The target is a eukaryotic protein with a NifU N-terminal domain, a fold associated with iron-sulfur cluster assembly. The binding site covers several of its strands, along with neighboring loops and part of a helix. The binder is a 121-residue nanobody, numbered sequentially along its chain.

Target sequence: MTFIHFCLTLFQGLVGAPACGDVMKLQIQVDPETGVITETKFKTFGCGSAIASSSVATEWIKGKHVDEVLNIKNTDIAAHLKLPPVKLHCSMLAEDAIHAAVSDWKVKQNATVNKVAIDQTL

Starting nanobody: QVQLVESGGGLVQAGGSLRLSCAASGFTEPIDLMWWYRQAPGKEREWVAAIQAVGGSTWYADSVKGRFTISRDNAKNTVYLQMNSLKPEDTAVYYCNVDTYGLYEFDKDYWGQGTQVTVSA

A model of the two together, with the target as the first chain:
């Protein structure tokens, strides 16, 4: 029996801002051959700025390589949405969610590579 | 098959308490998050509280923070919502929802029938 199911495609990040009660779960689907994010899904509970930040972040990362999306910063999101200073944490939540999902991808990619290497031994 | 069963609702006077339960069964993937939502007549469904299965992190909507406590029993895949200092505006049907930690596809939306909570003045 081989480990032919080594190509995981779903990765996620769950982040929350305790002070305001906001939470965001970001899921990304990644093409295992290209490293490109093919689909995104988010769940965000909080203020309208948190929802707007999540929506912008997920739209911007779709179609990009997982390495490219780490360049998206909360300040870019906040500027795009013209967030007031009291709402800047909402854009940070979205950036943190992207980083958490990419970290999940990196961890699971290392596990997948190790299984493929084991299966290819003589 | 997947089932979510909410219970513990009822009629209570303002200032009173209720404890809701949600029993989850039939899941083939690990449960990651359990959520409570509510829907009042004529209003959109709104988020109330969530708990993470691993680590036990919790989140609350501002409207219930300090009054409601979410908890779970890992052995029974059951989530609870302890509701204290109830107000008439807490009147709603309460639903639980479960997210799984999937490896290949997005979370599916699993919903129970809900349990009615009515808070009289």
């Amino acid at each position: 029996m081989t480990f032919i199911h080594f190509c995981l495609t779903l990765f996620q990040g769950l982040v929350g801002a305790p002070a305001c009660g906001d939470v965001m779960k970001l899921q990304i689907q990644v093409d295992p051959e290209t490293g490109v994010i093919t689909e995104t899904k988010f769940k965000t509970f909080g203020c309208g700025s948190a929802i707007a930040s999540s929506s912008v972040a997920t739209e911007w990362i779709k179609g990009k390589h997982v390495d490219e999306v780490l360049n998206i910063k909360n300040t870019d999101i906040a500027a795009h949405l013209k967030l007031p200073p009291v709402k800047l944490h909402c854009s940070m939540l979205a950036e943190d969610a992207i980083h958490a999902a990419v970290s999940d991808w990196k961890v699971k990619q290392n596990a997948t590579v190790n299984k493929v290497a084991i299966d290819q031994t003589l | 098959q997947v089932q979510l069963v909410e219970s513990g609702g009822g009629l209570v006077q303002a200032g009173g308490s209720l404890r809701l339960s949600c029993a989850a069964s039939g899941f083939t993937e690990p449960i990651d998050l359990m959520w409570w939502y509510r829907q009042a007549p004529g209003k959109e469904r709104e988020w109330v509280a969530a708990i993470q299965a691993v680590g036990g992190s919790t989140w609350y909507a501002d409207s219930v923070k300090g009054r409601f406590t979410i908890s779970r029993d890992n052995a029974k895949n059951t989530v609870y919502l302890q509701m204290n200092s109830l107000k008439p505006e807490d009147t709603a049907v309460y639903y639980c929802n479960v997210d799984t930690y999937g490896l290949y596809e997005f979370d599916k939306d699993y919903w129970g029938q809900g349990t009615q909570v009515t808070v009289s003045a």

Every structure and binding outcome here comes from computation, and none has been measured. Each mutant is compared with the baseline, the best design up to that point, and swaps are always in the nanobody.

## Mutant 1: CDR1 and CDR3

Problem: What happens when D32→Q and L33→G in CDR1 are combined with Y101→T in CDR3?

Solution: Predicted affinity falls sharply. In the baseline, D32 pairs with target K25, L33 rests against target L14 and K25, and Y101 hydrogen-bonds to the target's helix at D104 and K108. The swaps remove a charge and shorten two side chains. The mutant cannot be placed reliably, and no single swap can be blamed.

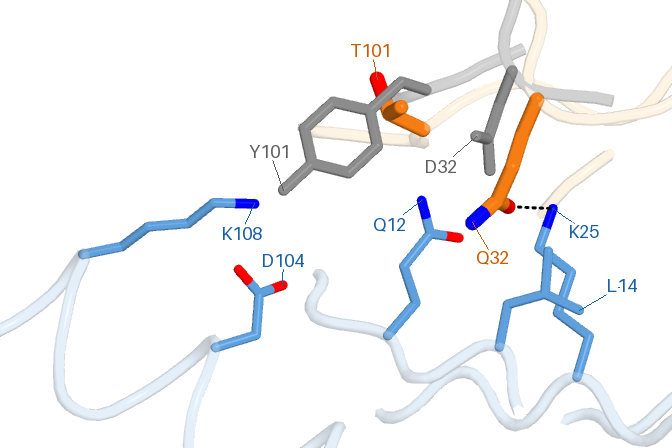
Y101→T and D32→Q near target Q12, K25, D104 and K108, with old side chains gray, new ones orange and target residues blue. Throughout, dashed lines are the polar contacts of just the one model drawn; the text follows the consensus of the predictions, so the two can differ.

## Mutant 2: position 32

Problem: What does D32→A do alone?

Solution: It is predicted to impair binding. Alanine can make neither the aspartate's salt bridge to target K25 nor its hydrogen bond to target Q12. The binding orientation becomes uncertain, suggesting that these polar links help position CDR1.

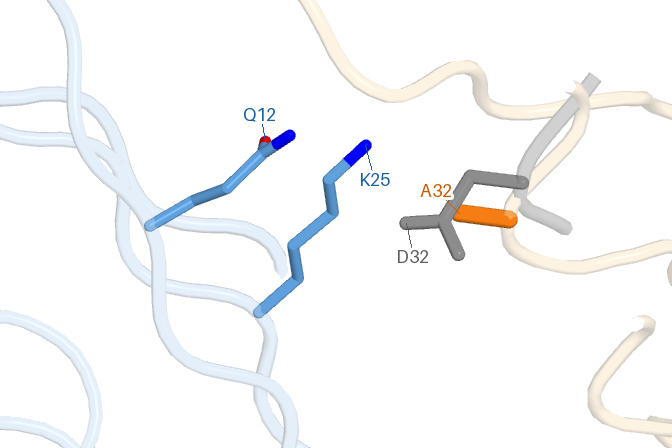
D32→A beside target Q12 and K25.

## Mutant 3: along CDR3

Problem: How does CDR3 respond to Y101→R, L103→V and D107→K?

Solution: This mutant is expected to be a weaker binder. Y101 had bonded to target K108, L103 had leaned on target L8, and D107 had paired with target K25. Putting positive charges near those lysines could cause repulsion, though there is no dependable model of the complex to check.

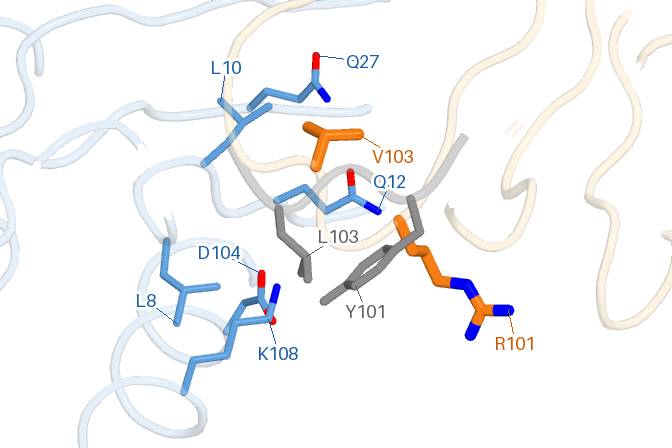
L103→V and Y101→R near target L8, L10, Q12 and K108.

## Mutant 4: position 101

Problem: What follows from Y101→E in CDR3?

Solution: Predicted affinity is essentially unchanged, and the baseline stays. The tyrosine reached target Q12, D104 and K108, whereas glutamate finds no lasting partner. Those contacts apparently matter less than the structure suggests.

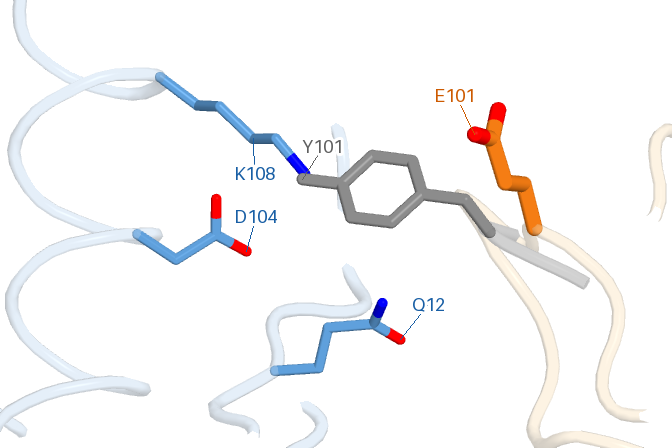
Y101→E with target Q12, D104 and K108.

## Mutant 5: position 52

Problem: How does Q52→V in CDR2 fare?

Solution: The calculation is indifferent, so Q52 remains. Glutamine and valine both merely graze target L14, probably too lightly for the added hydrophobicity to count.

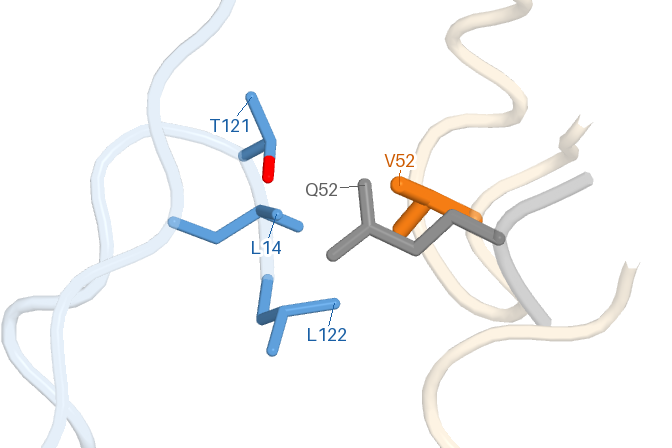
Q52→V near target L14.

## Mutant 6: position 107

Problem: What is the effect of D107→F in CDR3?

Solution: Predicted affinity rises, and this becomes the baseline. The salt bridge to target K25 disappears, but the ring lies against target K25, Q27, K41 and K43. Lysine has a long hydrocarbon stem beneath its charged tip, so a cluster of lysines can plausibly cradle an aromatic ring.

The loop's backbone bonds also shift. L103 lets go of target T9 and L10, while T100 bonds to target K25, and G102 and F107 to target Q27.

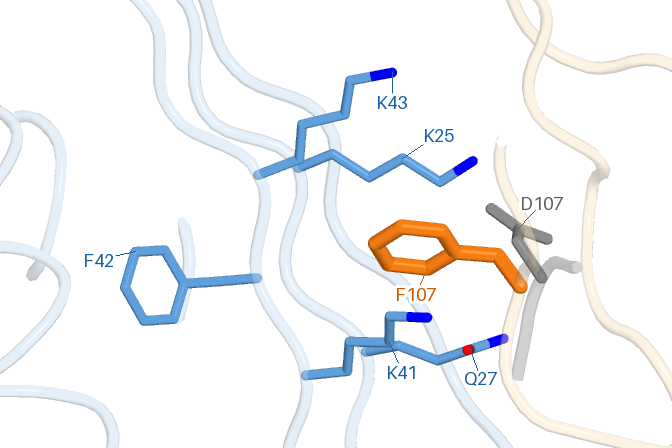
D107→F among target K25, Q27, K41, F42 and K43.

## Mutant 7: position 50

Problem: What comes of A50→M in CDR2?

Solution: Predicted binding holds level, and the swap is set aside. Alanine has no steady contact with the target, and even the longer methionine only brushes target L14.

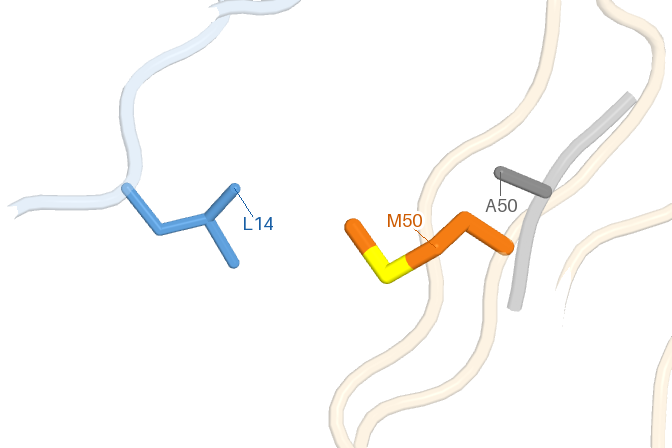
A50→M near target L14.

## Mutant 8: the end of CDR3

Problem: What do F106→L, F107→I and D109→E do together?

Solution: They are strongly disfavored by the calculation, which finds no convincing way to seat the nanobody. F106 had spanned target L10, Q27, Q29 and E39 through K41, F107 had covered the adjacent lysines, and D109 had paired with target K43. Branched side chains may be poor substitutes for flat rings here, but the swaps' effects cannot be separated.

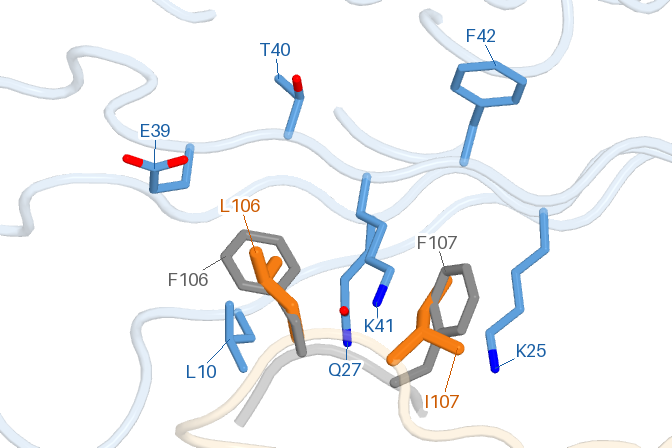
F107→I and F106→L over target L10, K25, Q27 and K41.

## Mutant 9: across the CDRs

Problem: What about W35→V in CDR1, S57→G in CDR2 and F106→W in CDR3?

Solution: The combination is predicted to improve binding, and all three swaps enter the baseline. W106 covers the same target residues as phenylalanine, with a larger ring. V35 gives up the tryptophan's contacts with target V23 and K43 but keeps F45, which the nanobody's L33 now reaches too. Position 57 makes no steady contact either way. The gain may reflect a closer fit, though the credit belongs to the set.

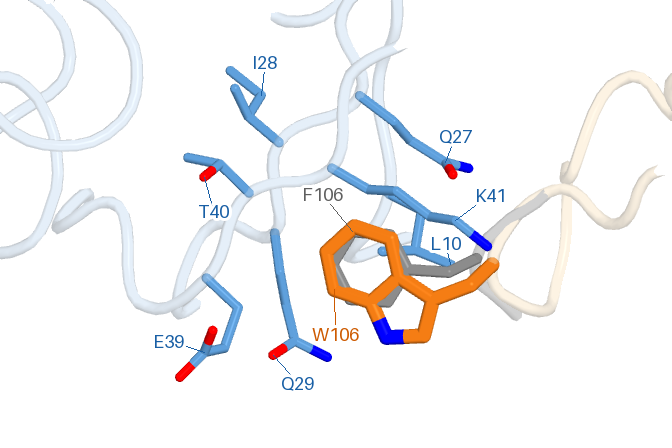
F106→W against target L10, Q27, Q29, E39, T40 and K41.

## Mutant 10: CDR3 again

Problem: Where do Y101→W, L103→V and F107→D take the design?

Solution: Predicted affinity drops steeply. W101 still touches target Q12 but loses the hydrogen bond to K108, and V103 only skims target L8 and L10. D107 recovers its salt bridge to target K25 while surrendering the ring's broad contact. Given mutant 6, that reversal probably contributes, although the other swaps may too.

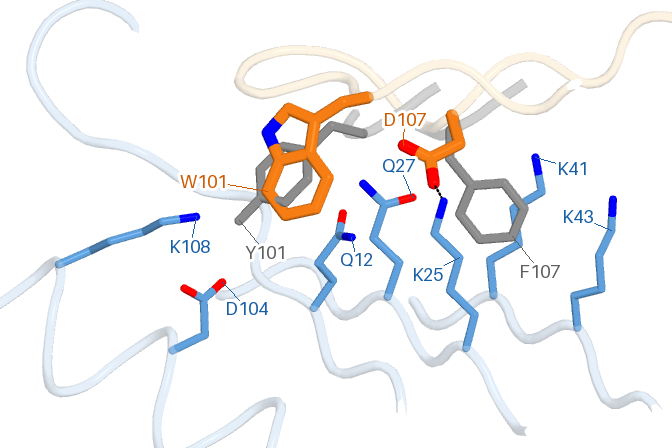
F107→D and Y101→W with target Q12, K25, Q27, K41, K43 and K108.

## Mutant 11: CDR2 and CDR3

Problem: How does W59→M in CDR2 fare alongside T100→N and Y101→N in CDR3?

Solution: These swaps are predicted to diminish binding. Tryptophan lay over target G16 and V23, while methionine shifts to G21, D22 and V23. N100 keeps the backbone bond to target K25, and N101 bonds to target Q12 but no longer K108. The nanobody's W47, Q52 and K65 also lose contacts, so the cause may be spread out.

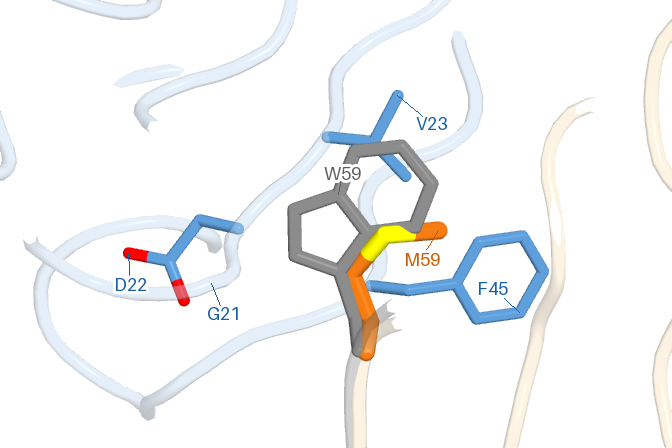
W59→M near target G21, D22, V23 and F45, with the old binder laid onto the new pose.

## Mutant 12: position 99

Problem: What does D99→Y do at the start of CDR3?

Solution: It is predicted to boost binding and is carried into the baseline. Aspartate formed a salt bridge with target K43, whereas tyrosine lies against both K43 and F45. Nearby hydrogen bonds rearrange, with Y101 gaining links to target Q12 and K25 as D32, N97 and T100 lose theirs. As at position 107, a ring against a lysine seems to be worth more than an exposed charge pair.

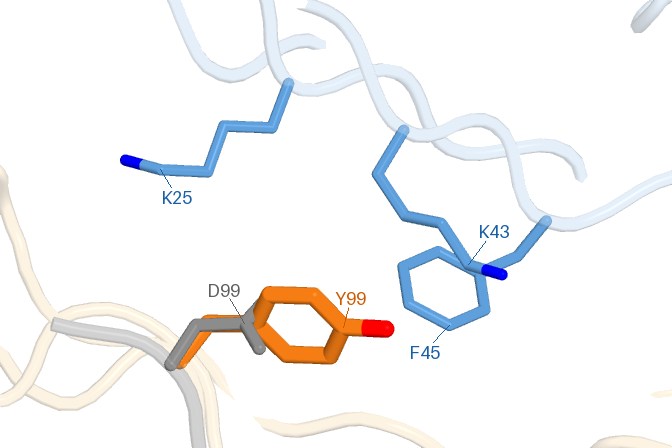
D99→Y beside target K25, K43 and F45.

## Mutant 13: positions 35, 106 and 107

Problem: What results from V35→F in CDR1 with W106→L and F107→Y in CDR3?

Solution: The mutant is expected to be a much weaker binder, and its placement is unresolved. The swaps add bulk beside target F45, remove the ring covering target L10 and Q29, and add a hydroxyl among the lysines. Leucine at 106 also appeared in mutant 8, making it a suspect, but it is never tested alone.

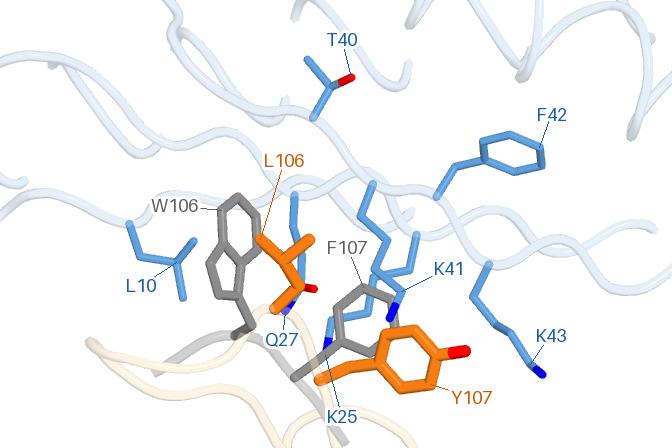
W106→L and F107→Y near target L10, K25, Q27, K41 and K43.

## Mutant 14: position 107 again

Problem: How does F107→W compare?

Solution: Predicted affinity barely moves, so F107 stays. Tryptophan meets the same target residues, K25, Q27 and K41 through K43, and keeps the backbone bonds. Phenylalanine apparently already covers the useful surface.

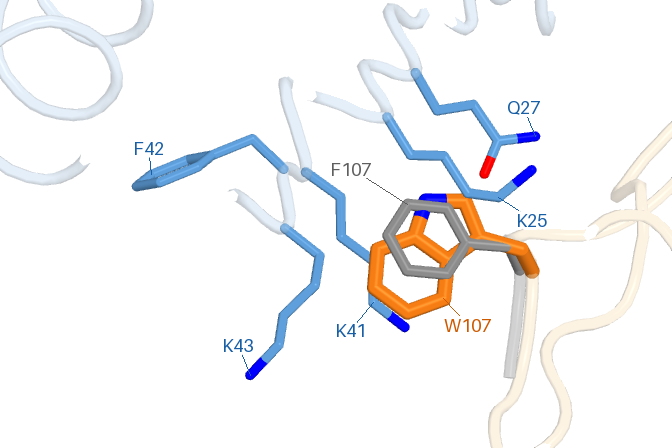
F107→W among target K25, Q27, K41, F42 and K43.

## Mutant 15: position 102

Problem: What happens with G102→S in CDR3?

Solution: The calculation disfavors it. Glycine's backbone bond to target Q27 is lost, and serine makes only glancing contact with target L10. Farther off, the nanobody's Y37, W47 and K65 lose contacts while W59 gains some. Glycine may permit a loop shape that serine strains.

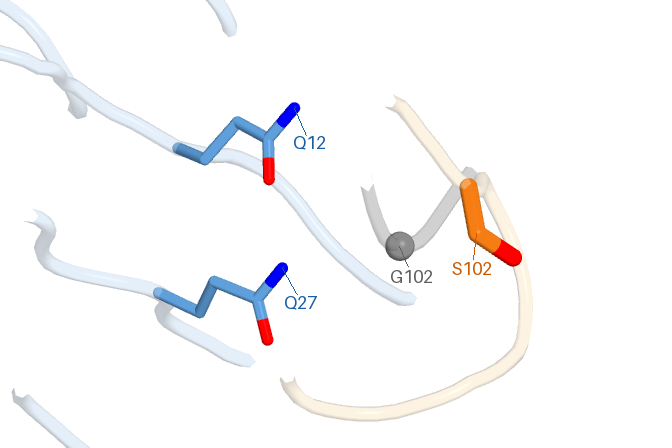
G102→S near target Q12 and Q27.

## Mutant 16: position 59

Problem: What is the effect of W59→L in CDR2?

Solution: Predicted affinity falls a long way. Tryptophan spreads across target G16, A17 and V23, while leucine touches G21 and V23. Glycine and alanine leave the target's backbone exposed, a surface likely to suit a broad, flat ring. Methionine in mutant 11 shifted similarly.

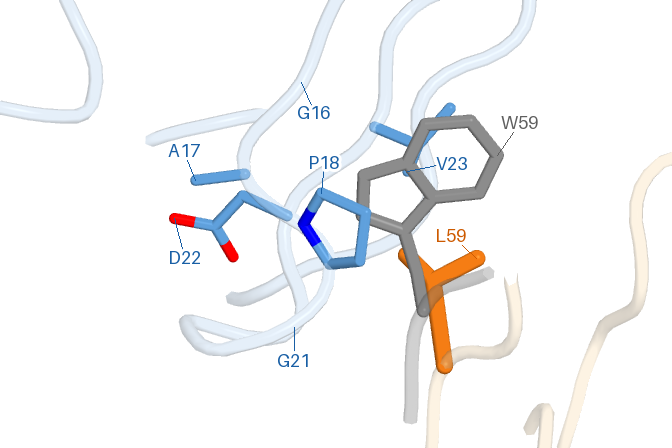
W59→L with target G16, A17, G21 and V23.

## Mutant 17: position 104

Problem: How does Y104→R in CDR3 turn out?

Solution: The calculation shows no real preference, and Y104 is kept. Arginine rests on target L8 just as tyrosine does, presumably using its hydrocarbon stem in place of the ring.

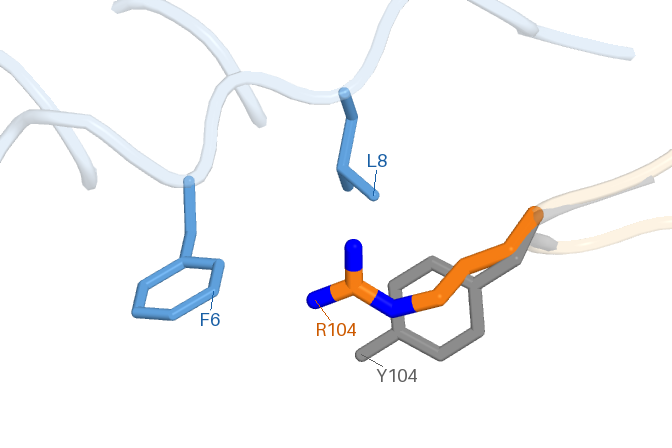
Y104→R near target F6 and L8.

## Mutant 18: position 35

Problem: What does V35→H do in CDR1?

Solution: It is predicted to impair binding severely. Valine sits against target F45, and with histidine no trustworthy binding arrangement emerges. Burying polar nitrogens in this greasy patch may be costly. Size alone is a less complete explanation, since earlier designs accommodated tryptophan here.

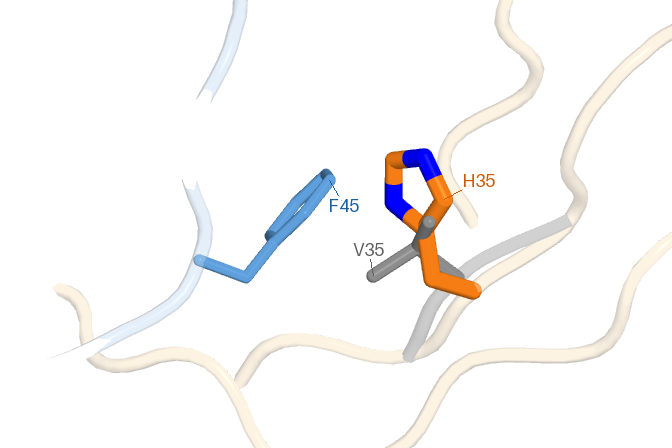
V35→H beside target F45, with the mutant laid onto the earlier design's pose.

## The final design

The best design is mutant 12, carrying W35→V, S57→G, D99→Y, F106→W and D107→F. It is expected to be a far stronger binder than the start, and its interface is modelled with confidence.

Final nanobody: QVQLVESGGGLVQAGGSLRLSCAASGFTEPIDLMVWYRQAPGKEREWVAAIQAVGGGTWYADSVKGRFTISRDNAKNTVYLQMNSLKPEDTAVYYCNVYTYGLYEWFKDYWGQGTQVTVSA

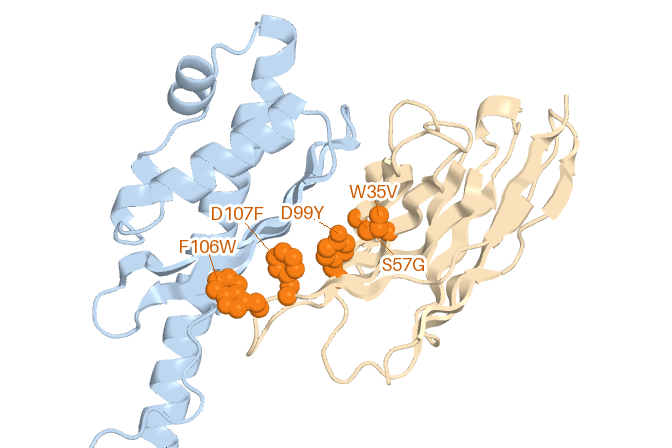
The final complex, with the target pale blue, the nanobody pale orange and side chains that differ from the start as orange spheres.

## What this target wants

The predictions favor aromatic rings across the target's lysine-rich strands. Phenylalanine or tryptophan at nanobody position 107 covers target K25, Q27, K41 and K43, and tyrosine at 99 joins target K43 to F45. Each ring outperforms aspartate in the calculation. An aromatic at 106 extends the contact toward target L10 and Q29, though tryptophan's advantage there is not isolated.

Around these, the predictions favor W59 over target G16, A17 and V23, glycine at 102 for its backbone bond to target Q27, and a nonpolar residue such as valine at 35 against target F45. D32 keeps its salt bridge to target K25, so some charge pairing appears worth preserving. Positions 50, 52, 101 and 104 each tolerate the single swap tried.

The clearest things to avoid, by these predictions, are alanine at 32, histidine at 35, leucine at 59 and serine at 102. Giving up the rings at 106 and 107, or adding positive charge near the target's lysines, also looks unfavorable, although that evidence comes mostly from combined swaps.